Interviewer: What chemical problem does this site on the Arabidopsis histidine kinase CKI1 pose for an antibody?

Designer: It sets exposed hydrophobic side chains among the lysines and arginine of a helix, with acidic residues nearby. A binder has to cover the greasy patch while leaving the charges paired or solvated.

Interviewer: The target sequence is: RVLVVDDNFISRKVATGKLKKMGVSEVEQCDSGKEALRLVTEGLTQREEQGSVDKLPFDYIFMDCQMPEMDGYEATREIRKVEKSYGVRTPIIAVSGHDPGSEEARETIQAGMDAFLDKSLNQLANVIREIESK

The starting antibody Fv is: VH: QVQLVQSGAEVKKPGASVKVSCKASGYTFTSYYMHWVRQAPGQGLEWMGYINPSGGSTKYHQNFKDRVTMTRDTSISTAYMELSRLRSDDTAVYYCARELYSGEYYDAFDIWGQGTTVTVSS VL: DIVMSQSPSSLSASVGDRVTITCKSSQSVLYSSNNKNYLAWYQQKPGKSPKLLIYWASTRESGVPDRFSGSGSGTDFTLTISSLQPEDFATYYCQQYYDYPTFGQGTKLEIK

Modelled complex:
């Protein structure tokens, strides 16, 4: 189960299509960092009530870095705060249309994201494999 | 055979609510987003929002966000659109429409329901 | 929202005529990363639901006669019917799906 977070409608839909083509059966979408935080928080709360605290609401989150109001870095920081209370950590992959500069790479790490992927998504399978090998 | 079959016509008074159903058959219901589009008499098409039947997540057009609720029941392959606090200008034909994904691209609405006429009159 | 403007609002034509309908979007619907125009055309007959004719600006949907063709890119698009048939008298809508969907106001094609 995967969450795609991007305020750009077409980028979000194209990413969903690529994930479905690769065999991901459940792809959820949202258009803001605030909504991403809400979905994760509600999913963790519901799983706690059902006694399934070891299970994540999403197996992966693909988080666009640049969004209005709450950008992907801020959304990730807030998600990490909520996850700390539950003792879990969802893989969060940064997605950007820009080449990562040293500042963007540093901010990705500081926000608590697990990997970086450009919006072409050509390296998607490799990034997932690298995360799962850890 | 792929089709979307909607519930029958409704006549409502202002302030009431209406819930329209859209039953899918001939394809995997949870694999395709479902959109709702309405058409007032003699007017064009107006997009209302969508639901992802797999997880139930929704997005509503700004004009409807306070009054529309889209849901689904995956056990019977059926989507629902409920519009509350009806006004006379909500009189329209309401359509469900399937969005198709094609590899890494998504397509337009390839399958439409037959439409449900909702009449709001005092 | 992306505003879609169709021209003309209506026209009268005879069987066998060549017809063009234009559609303009308030911003580009071309996604540069895949070079696709997210533009569709629909036909709607009275009392019926819309029927998809063309998507990605120029790709005909399965079962649509080859007399229907789409062209254009970016903000300017055209639907052409090369030789009108009696069953083509209907209302035609363009629709963008680059962002949350919006439709043109429609073009009513009537028999002369």
């Amino acid at each position: 189960r995967v969450l795609v977070v991007d305020d750009n409608f077409i980028s979000r839909k194209v990413a969903t299509g690529k994930l479905k083509k690769m065999g991901v059966s459940e792809v959820e979408q949202c258009d803001s960092g605030k909504e991403a935080l809400r979905l994760v928080t509600e999913g963790l709360t519901q799983r706690e009530e059902q006694g399934s605290v070891d299970k994540l609401p999403f197996d992966y989150i693909f988080m666009d870095c640049q969004m209005p109001e709450m950008d992907g870095y801020e959304a990730t920081r807030e998600i990490r705060k909520v996850e700390k209370s539950y003792g879990v950590r969802t893989p969060i992959i940064a997605v950007s249309g820009h080449d990562p500069g040293s500042e963007e790479a540093r901010e990705t790490i500081q926000a608590g994201m697990d990997a970086f992927l450009d919006k072409s998504l050509n390296q998607l399978a490799n990034v997932i494999r690298e995360i799962e090998s850890k | 055979q792929v089709q979307l079959v909607q519930s029958g016509a409704e006549v409502k008074k202002p302030g009431a609510s209406v819930k329209v159903s859209c039953k899918a058959s001939g394809y995997t219901f949870t694999s395709y987003y479902m959109h709702w589009v309405r058409q007032a008499p003699g007017q064009g098409l107006e997009w209302m929002g969508y639901i992802n039947p797999s997880g139930g997540s929704t997005k509503y057009h700004q004009n409807f966000k306070d009054r529309v609720t889209m849901t689904r029941d995956t056990s019977i392959s059926t989507a629902y659109m409920e519009l509350s606090r009806l006004r006379s200008d909500d009189t329209a034909v309401y359509y469900c429409a399937r969005e198709l994904y094609s590899g890494e691209y998504y397509d337009a609405f390839d399958i439409w329901g037959q439409g449900t006429t909702v009449t709001v009159s005092s | 929202d992306i505003v879609m403007s169709q021209s003309p609002s209506s026209l009268s034509a005879s069987v066998g005529d060549r017809v063009t309908i234009t559609c303009k979007s308030s911003q580009s619907v071309l996604y540069s990363s895949n070079n696709k125009n997210y533009l569709a055309w629909y036909q709607q007959k009275p009392g019926k639901s819309p029927k998809l004719l063309i998507y990605w600006a120029s790709t005909r949907e399965s079962g649509v006669p080859d007399r229907f063709s789409g062209s254009g890119s970016g903000t300017d698009f055209t639907l052409t019917i090369s030789s009108l048939q009696p069953e083509d008298f209907a209302t035609y809508y363009c629709q963008q799906y680059y962002d949350y969907p919006t439709f043109g106001q429609g073009t009513k094609l009537e028999i002369k």

How do they meet?

Designer: Every structure and binding change here is computed, not measured. Numbering is sequential along each chain; antibody residues carry VH or VL, and unprefixed residues are the target's. VL tyrosines cover F9, I10 and V14. In CDR-H3, VH E99 pairs with K13 and VH Y101 lies against T16 and K20, while CDR-H2 hydrogen-bonds to E28.

Interviewer: What happens with VH G103→S and VL N34→D?

Designer: The pair probably weakens predicted binding, so the start remains the baseline. VH G103 grazes G17 and K21, and VL N34 grazes V14. The new complex cannot be placed reliably, leaving no contacts to explain the result.

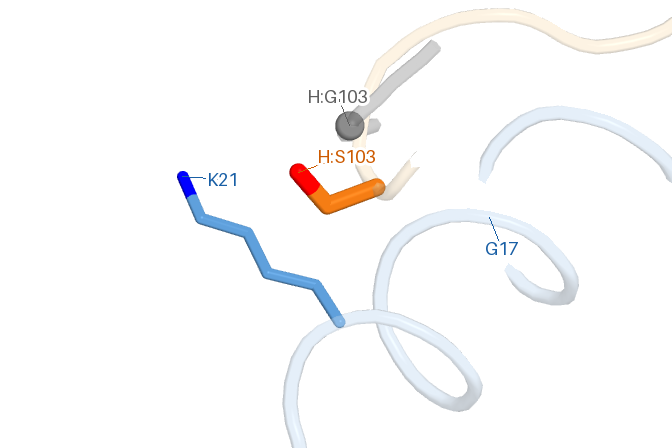
VH G103→S is shown near G17 and K21, with the old side chain gray, the new one orange and target residues blue. In every panel, a dashed line is a polar contact in that particular model; the description keeps to bonds found in a majority of the models.

Interviewer: And VL N34→D alone?

Designer: It scores level with the baseline and is not kept. Either side chain only brushes V14, so the new charge has no evident partner. This casts suspicion on VH G103→S in the previous design, perhaps because the loop needs glycine's flexibility there.

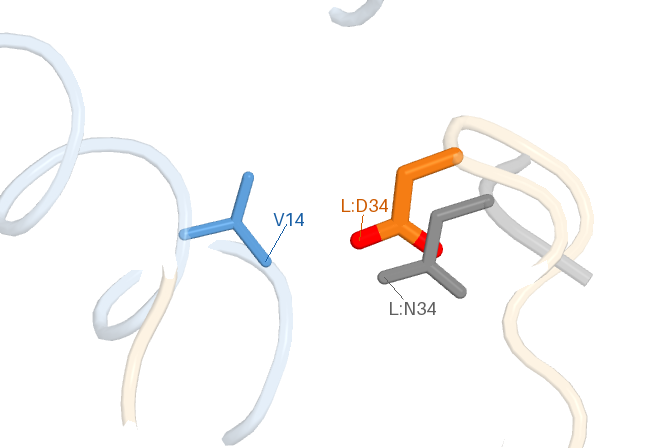
VL N34→D is shown beside target V14.

Interviewer: What about VH D107→G?

Designer: It is predicted to strengthen binding and becomes the baseline. Neither residue at this CDR-H3 position holds a lasting contact with the target, so any effect is presumably indirect, perhaps through loop shape.

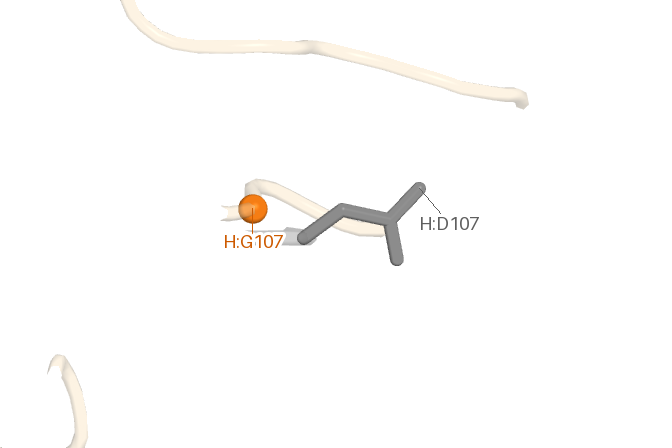
VH D107→G is shown with no target residue close enough to draw.

Interviewer: How do VH Y101→Q and VL Y100→L fare?

Designer: Expected affinity hardly moves, and the baseline stays. The glutamine only skims K20, where tyrosine rests on G17 and K20. The leucine still covers F9 but cannot hydrogen-bond to R12. VH Y50 picks up both F9 and R12, which may compensate.

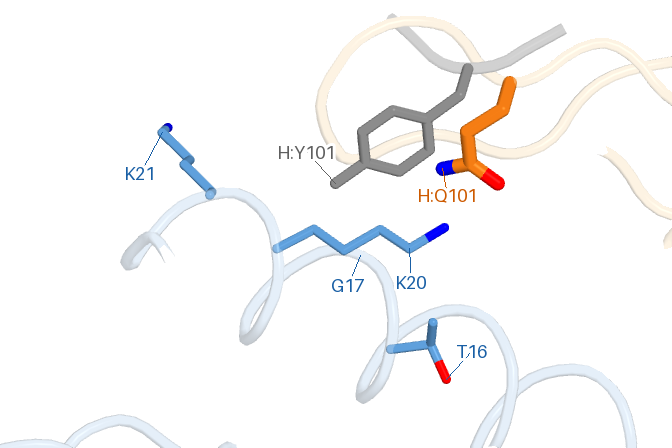
VH Y101→Q is shown with target T16, G17, K20 and K21.

Interviewer: What do VH G107→S and VL N34→D do?

Designer: They are computed to be neutral and are set aside. Neither position engages the target steadily, before or after. Elsewhere, hydrogen bonds to R12 and E28 appear while VH Y101 loses its packing against K20, possibly an even trade.

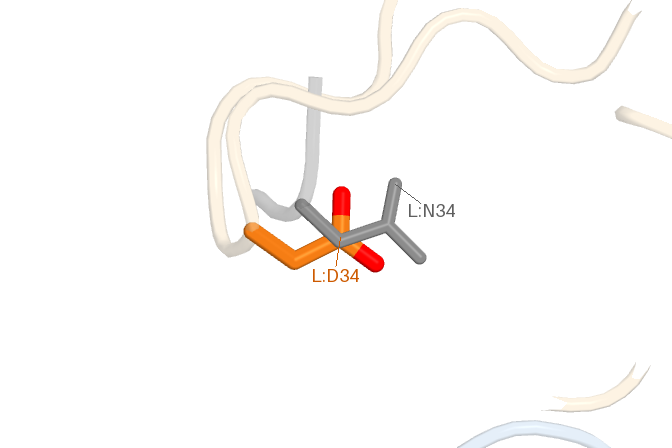
VL N34→D is shown with no target residue within drawing range.

Interviewer: Suppose VH Y105→S, VH G107→D and VL N34→D come together.

Designer: That design ties in silico, so the baseline holds. VH S105 settles against V14, whereas the tyrosine has no regular partner, and VL Y100 loses its hydrogen bond to R12. The serine may offset the cost of restoring VH D107.

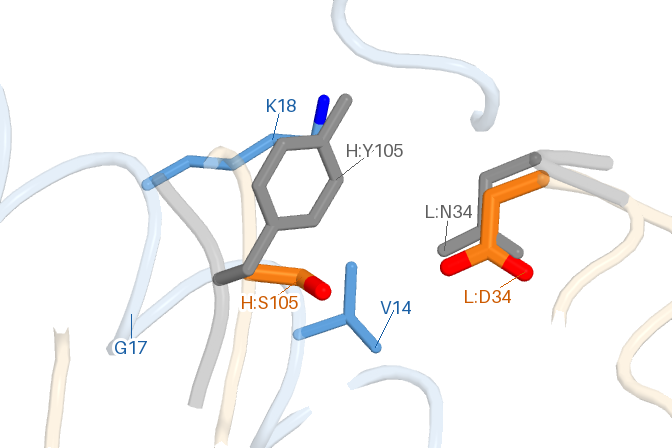
VH Y105→S and VL N34→D are shown near target V14, G17 and K18, with the old binder laid onto the new pose.

Interviewer: And VH S57→R with VH G107→D?

Designer: This is expected to reduce affinity and is dropped. In CDR-H2, the serine's hydrogen bond to E28 gives way to arginine salt bridges with E28 and E35, a bond to the Q29 backbone and packing against L39. But the arginine also approaches the like-charged R38, and the other replacement undoes the earlier gain. Either could outweigh the added contacts.

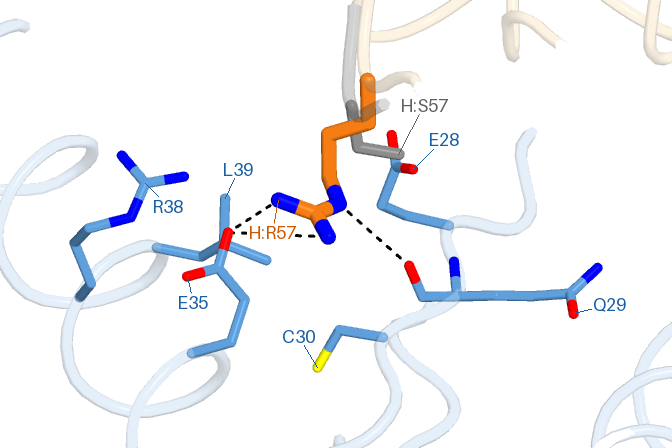
VH S57→R is shown among target E28, Q29, E35, R38 and L39.

Interviewer: What about VH L100→G, VH G107→D and VL N34→D?

Designer: The design outperforms the baseline in silico, and all three carry forward. Neither VH position contacts the target steadily, and VL D34 just brushes V14. Elsewhere, VH E99 gains packing against K13, VL Y31 against S11, and VH S31 bonds to the S25 backbone. Only VH L100→G separates this from the neutral design with VL N34→D alone, which points to the glycine. It may let CDR-H3 settle more closely.

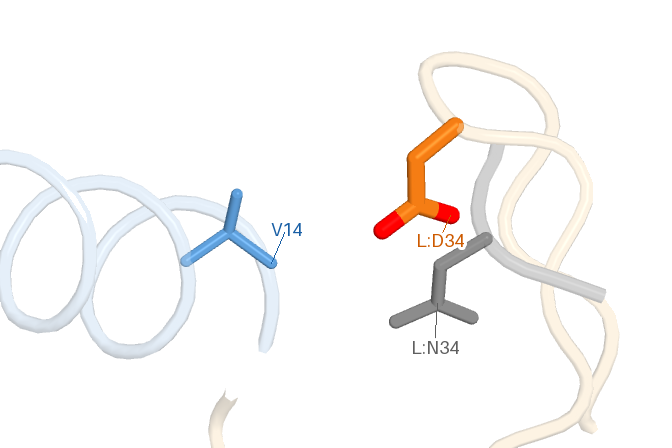
VL N34→D is shown next to target V14.

Interviewer: How about VH G100→L, VH D107→S and VL Y97→W?

Designer: They are predicted to weaken binding greatly, so none stays. The tryptophan leans on F9, which the tyrosine only grazes, and the VH positions remain out of steady contact. However, VH E99 loses its packing against K13, VH Y101 its packing against T16, and VH S31 its bond to S25. The returning leucine is a plausible cause, though it is not isolated.

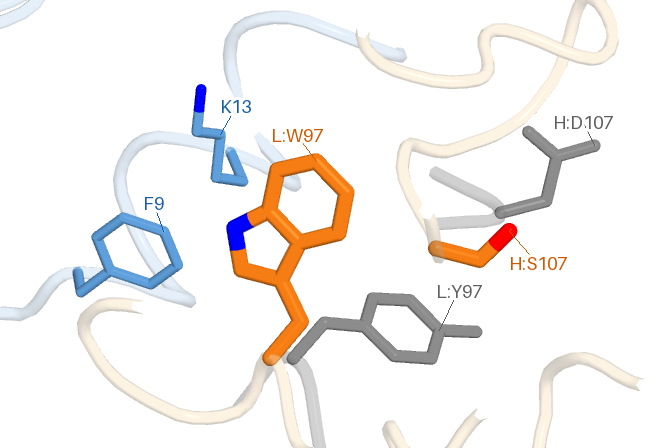
VL Y97→W and VH D107→S are shown with target F9 and K13.

Interviewer: And VH G100→L with VL D34→E?

Designer: That scores far below the baseline and is discarded. The longer glutamate reaches V14 more fully, yet the same contacts with K13, T16 and S25 disappear. The repeated pattern suggests that leucine at VH 100 disturbs the loop.

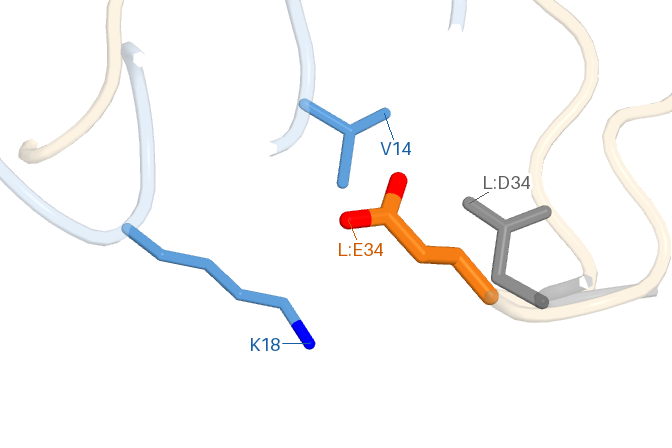
VL D34→E is shown near target V14 and K18.

Interviewer: What comes of VH T30→R, VH D107→S and VL P101→Y?

Designer: Predicted binding is essentially unchanged, as is the baseline. The arginine turns a glancing contact with E26 into a salt bridge, the tyrosine newly reaches F9, and VH 107 stays unengaged. An exposed salt bridge may gain little over leaving both charges in water.

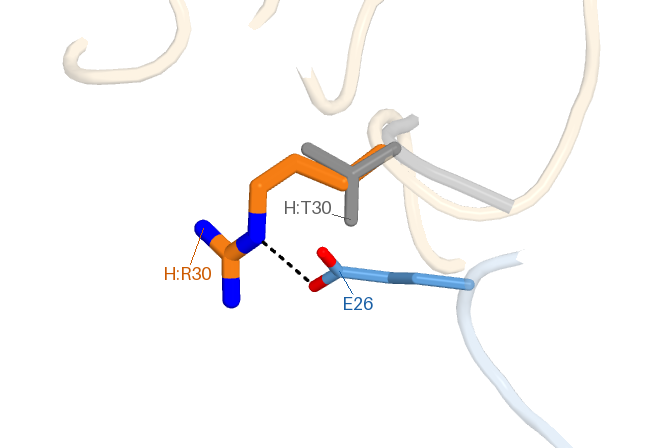
VH T30→R is shown beside target E26.

Interviewer: What if VH G100→L accompanies VH D107→G?

Designer: The combination is computed to be unfavorable and is not adopted. The leucine finds no stable partner, the glycine merely skims K13, and VH E99 loses both its packing and its salt bridge with K13. Glycine at VH 107 apparently cannot stand in for glycine at VH 100.

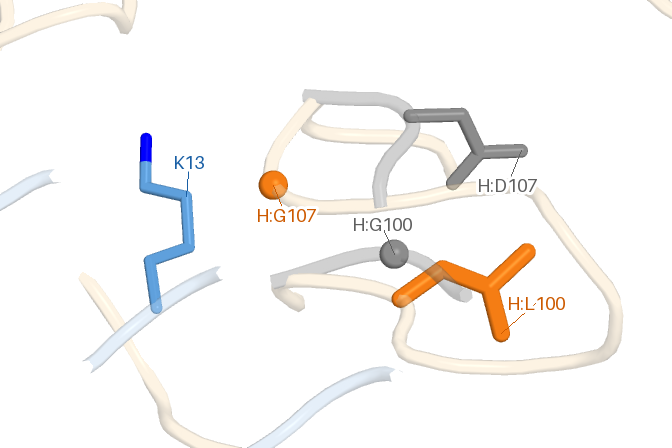
VH D107→G and VH G100→L are shown near target K13, with the old binder laid onto the new pose.

Interviewer: Consider VH T30→K, VH S102→T and VH D107→S, plus VL Y97→W and VL P101→Y.

Designer: Together they are expected to enhance affinity slightly, giving a new baseline. VL Y101 rests against F9, a contact proline lacks, while VL W97 brushes F9 and I10 much as tyrosine does. The replaced VH residues make no lasting contacts, but VH Y101 gains hydrogen bonds to the G17 and K21 backbones. No single replacement can take the credit.

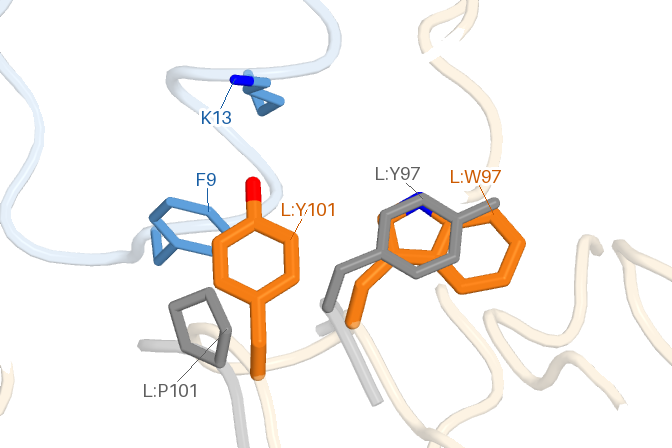
VL Y97→W and VL P101→Y are shown with target F9 and K13.

Interviewer: How do VH Y33→D, VH Y106→S, VL Y31→W and VL S33→T compare?

Designer: They underperform in silico, and the baseline stands. VH D33 trades a hydrogen bond to Q29 for a salt bridge with K13, while VH S106 gives up the ring's coverage of K13, T16 and G17. VL W31 retains its packing but lacks the hydrogen bond to S11, and VL T33 loses faint contacts with K119 and S120. VH Y101 also sheds its backbone bonds, so a looser hold on the helix is a likely explanation.

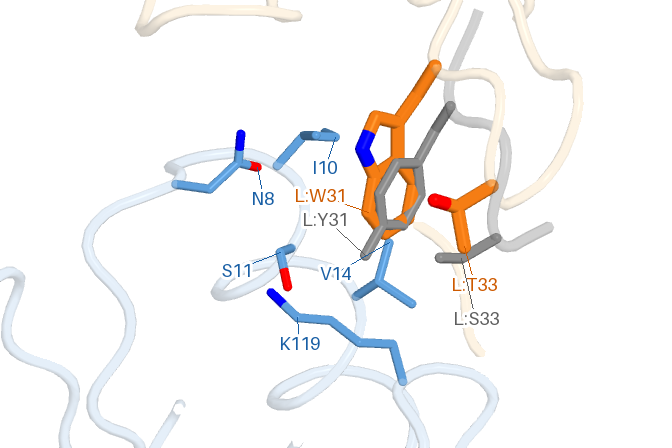
VL Y31→W and VL S33→T are shown with target N8, I10, S11, V14 and K119.

Interviewer: And VH Y101→D, VL W97→L and VL Y98→W?

Designer: A large drop in affinity is predicted, so they are left out. In the baseline, VH Y101 engages G17, K20 and K21, VL W97 grazes F9 and I10, and VL Y98 covers I10. Disrupting those aromatic contacts may be costly, but the new arrangement is too uncertain to assign blame.

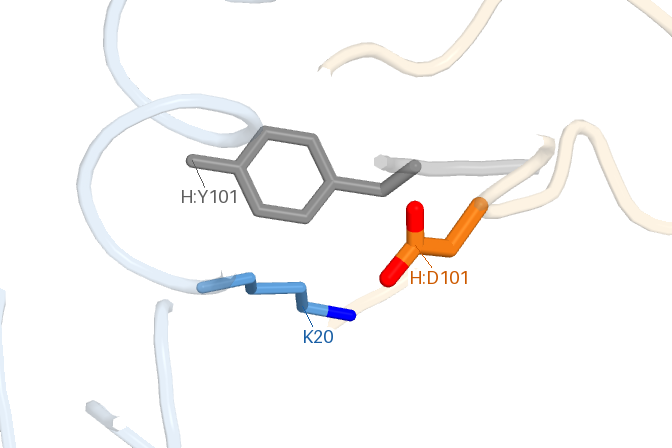
VH Y101→D is shown near target K20, with the old binder laid onto the new pose.

Interviewer: What about VH K30→T, VH S31→D, VH K59→R and VH S107→V?

Designer: This design scores slightly above the baseline and takes its place. VH D31 keeps the serine's backbone hydrogen bond to K20, and the other positions have no persistent partners either way. Less positive charge near a lysine-rich helix might help, but the contacts do not explain the gain.

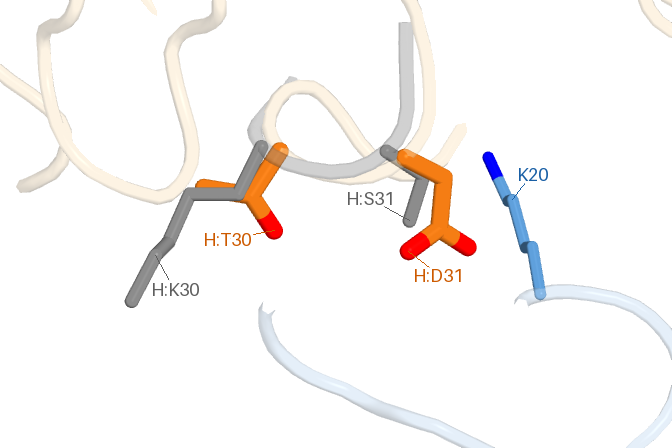
VH S31→D and VH K30→T are shown near target K20.

Interviewer: What follows from VH S57→R, VH R59→K and VL N35→D?

Designer: Computed binding stays about level, and the baseline is retained. VH R57 forms a salt bridge with E28 and bonds to the Q29 backbone, where the serine now holds nothing steadily. The other two stay unengaged. VH Y33 loses its bond to Q29, perhaps cancelling any benefit.

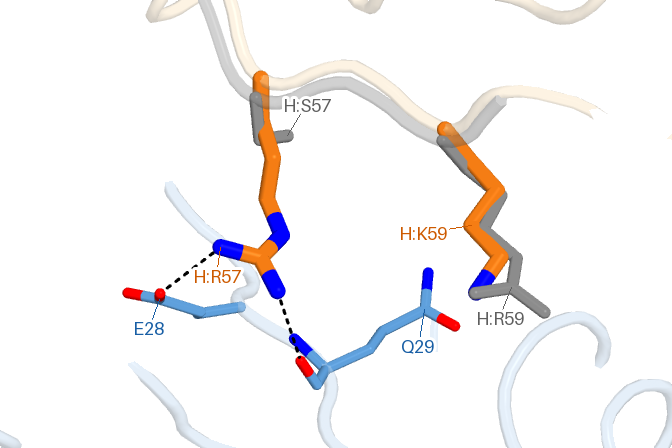
VH S57→R and VH R59→K are shown with target E28 and Q29.

Interviewer: And VH S54→H?

Designer: It makes no appreciable difference in silico and is not carried forward. Serine skims S25, and histidine skims S25 and E26, suggesting a peripheral position with room for either.

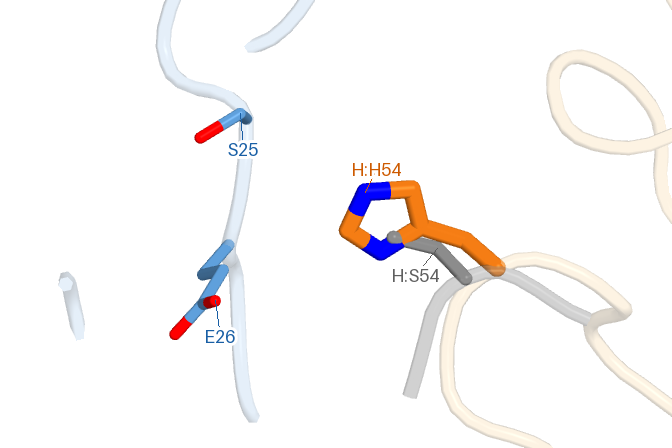
VH S54→H is shown beside target S25 and E26.

Interviewer: How does VH S57→Y with VH R59→K fare?

Designer: It is predicted to weaken binding, so the baseline remains. The tyrosine adds packing against E28 and a bond to the Q29 backbone, and the lysine pairs with target D31. Meanwhile, VH E104 loses a backbone hydrogen bond with K18, and VH Y105 its packing there. Gains at CDR-H2 may come at the expense of the fit of CDR-H3.

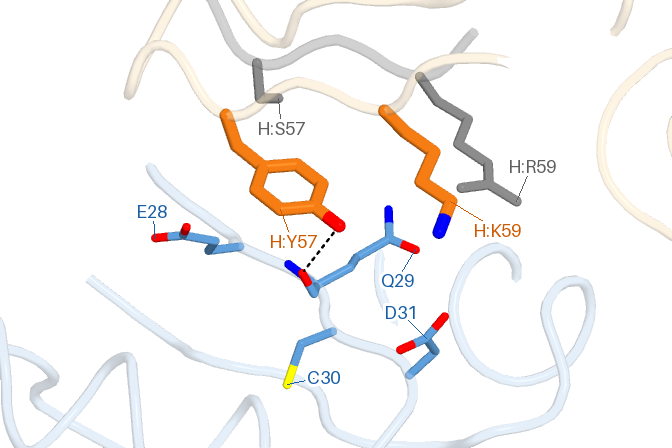
VH R59→K and VH S57→Y are shown with target E28, Q29, C30 and D31.

Interviewer: Which design comes out best overall?

Designer: The one that differs from the start by VH S31→D, VH K59→R, VH L100→G, VH S102→T, VH D107→V, VL N34→D, VL Y97→W and VL P101→Y. It scores far above the start, with a confidently predicted interface.

Its sequence is: VH: QVQLVQSGAEVKKPGASVKVSCKASGYTFTDYYMHWVRQAPGQGLEWMGYINPSGGSTRYHQNFKDRVTMTRDTSISTAYMELSRLRSDDTAVYYCAREGYTGEYYVAFDIWGQGTTVTVSS VL: DIVMSQSPSSLSASVGDRVTITCKSSQSVLYSSDNKNYLAWYQQKPGKSPKLLIYWASTRESGVPDRFSGSGSGTDFTLTISSLQPEDFATYYCQQWYDYYTFGQGTKLEIK

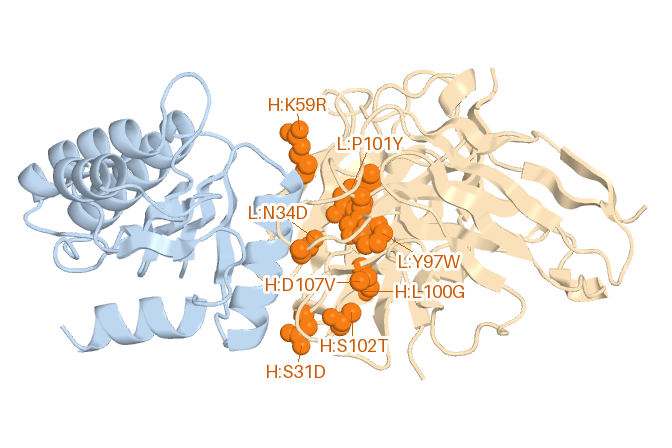
The whole final complex is shown with the target pale blue, the binder pale orange and side chains that differ from the start as orange spheres.

Interviewer: So what does this target want from a binder?

Designer: The predictions favor tyrosines along the helix, where a ring can cover nonpolar surface and a hydroxyl can meet a polar neighbor. VL Y31, VL Y38 and VL Y98 surround I10. VL Y100 and VL Y101 cover F9 while bonding to R12 and K13, respectively. VH Y106 and VH Y101 continue the coverage from K13 to K21, although some rings can be exchanged without a predicted penalty. Acidic side chains meet the lysines, VH E99 at K13 and VH E104 at K18 and K21, and VH Y33 bonds to Q29 on the neighboring strand.

They also favor glycine at VH 100, despite its lack of a steady target contact, and probably keeping glycine at VH 103. They argue against restoring leucine at VH 100, and against combinations that strip the ring from VH Y106 or put aspartate at VH 101. Large side chains at VH 57 add contacts, yet no design carrying one improves, so the computed preference is to preserve the fit along the helix before reaching for the acidic edge.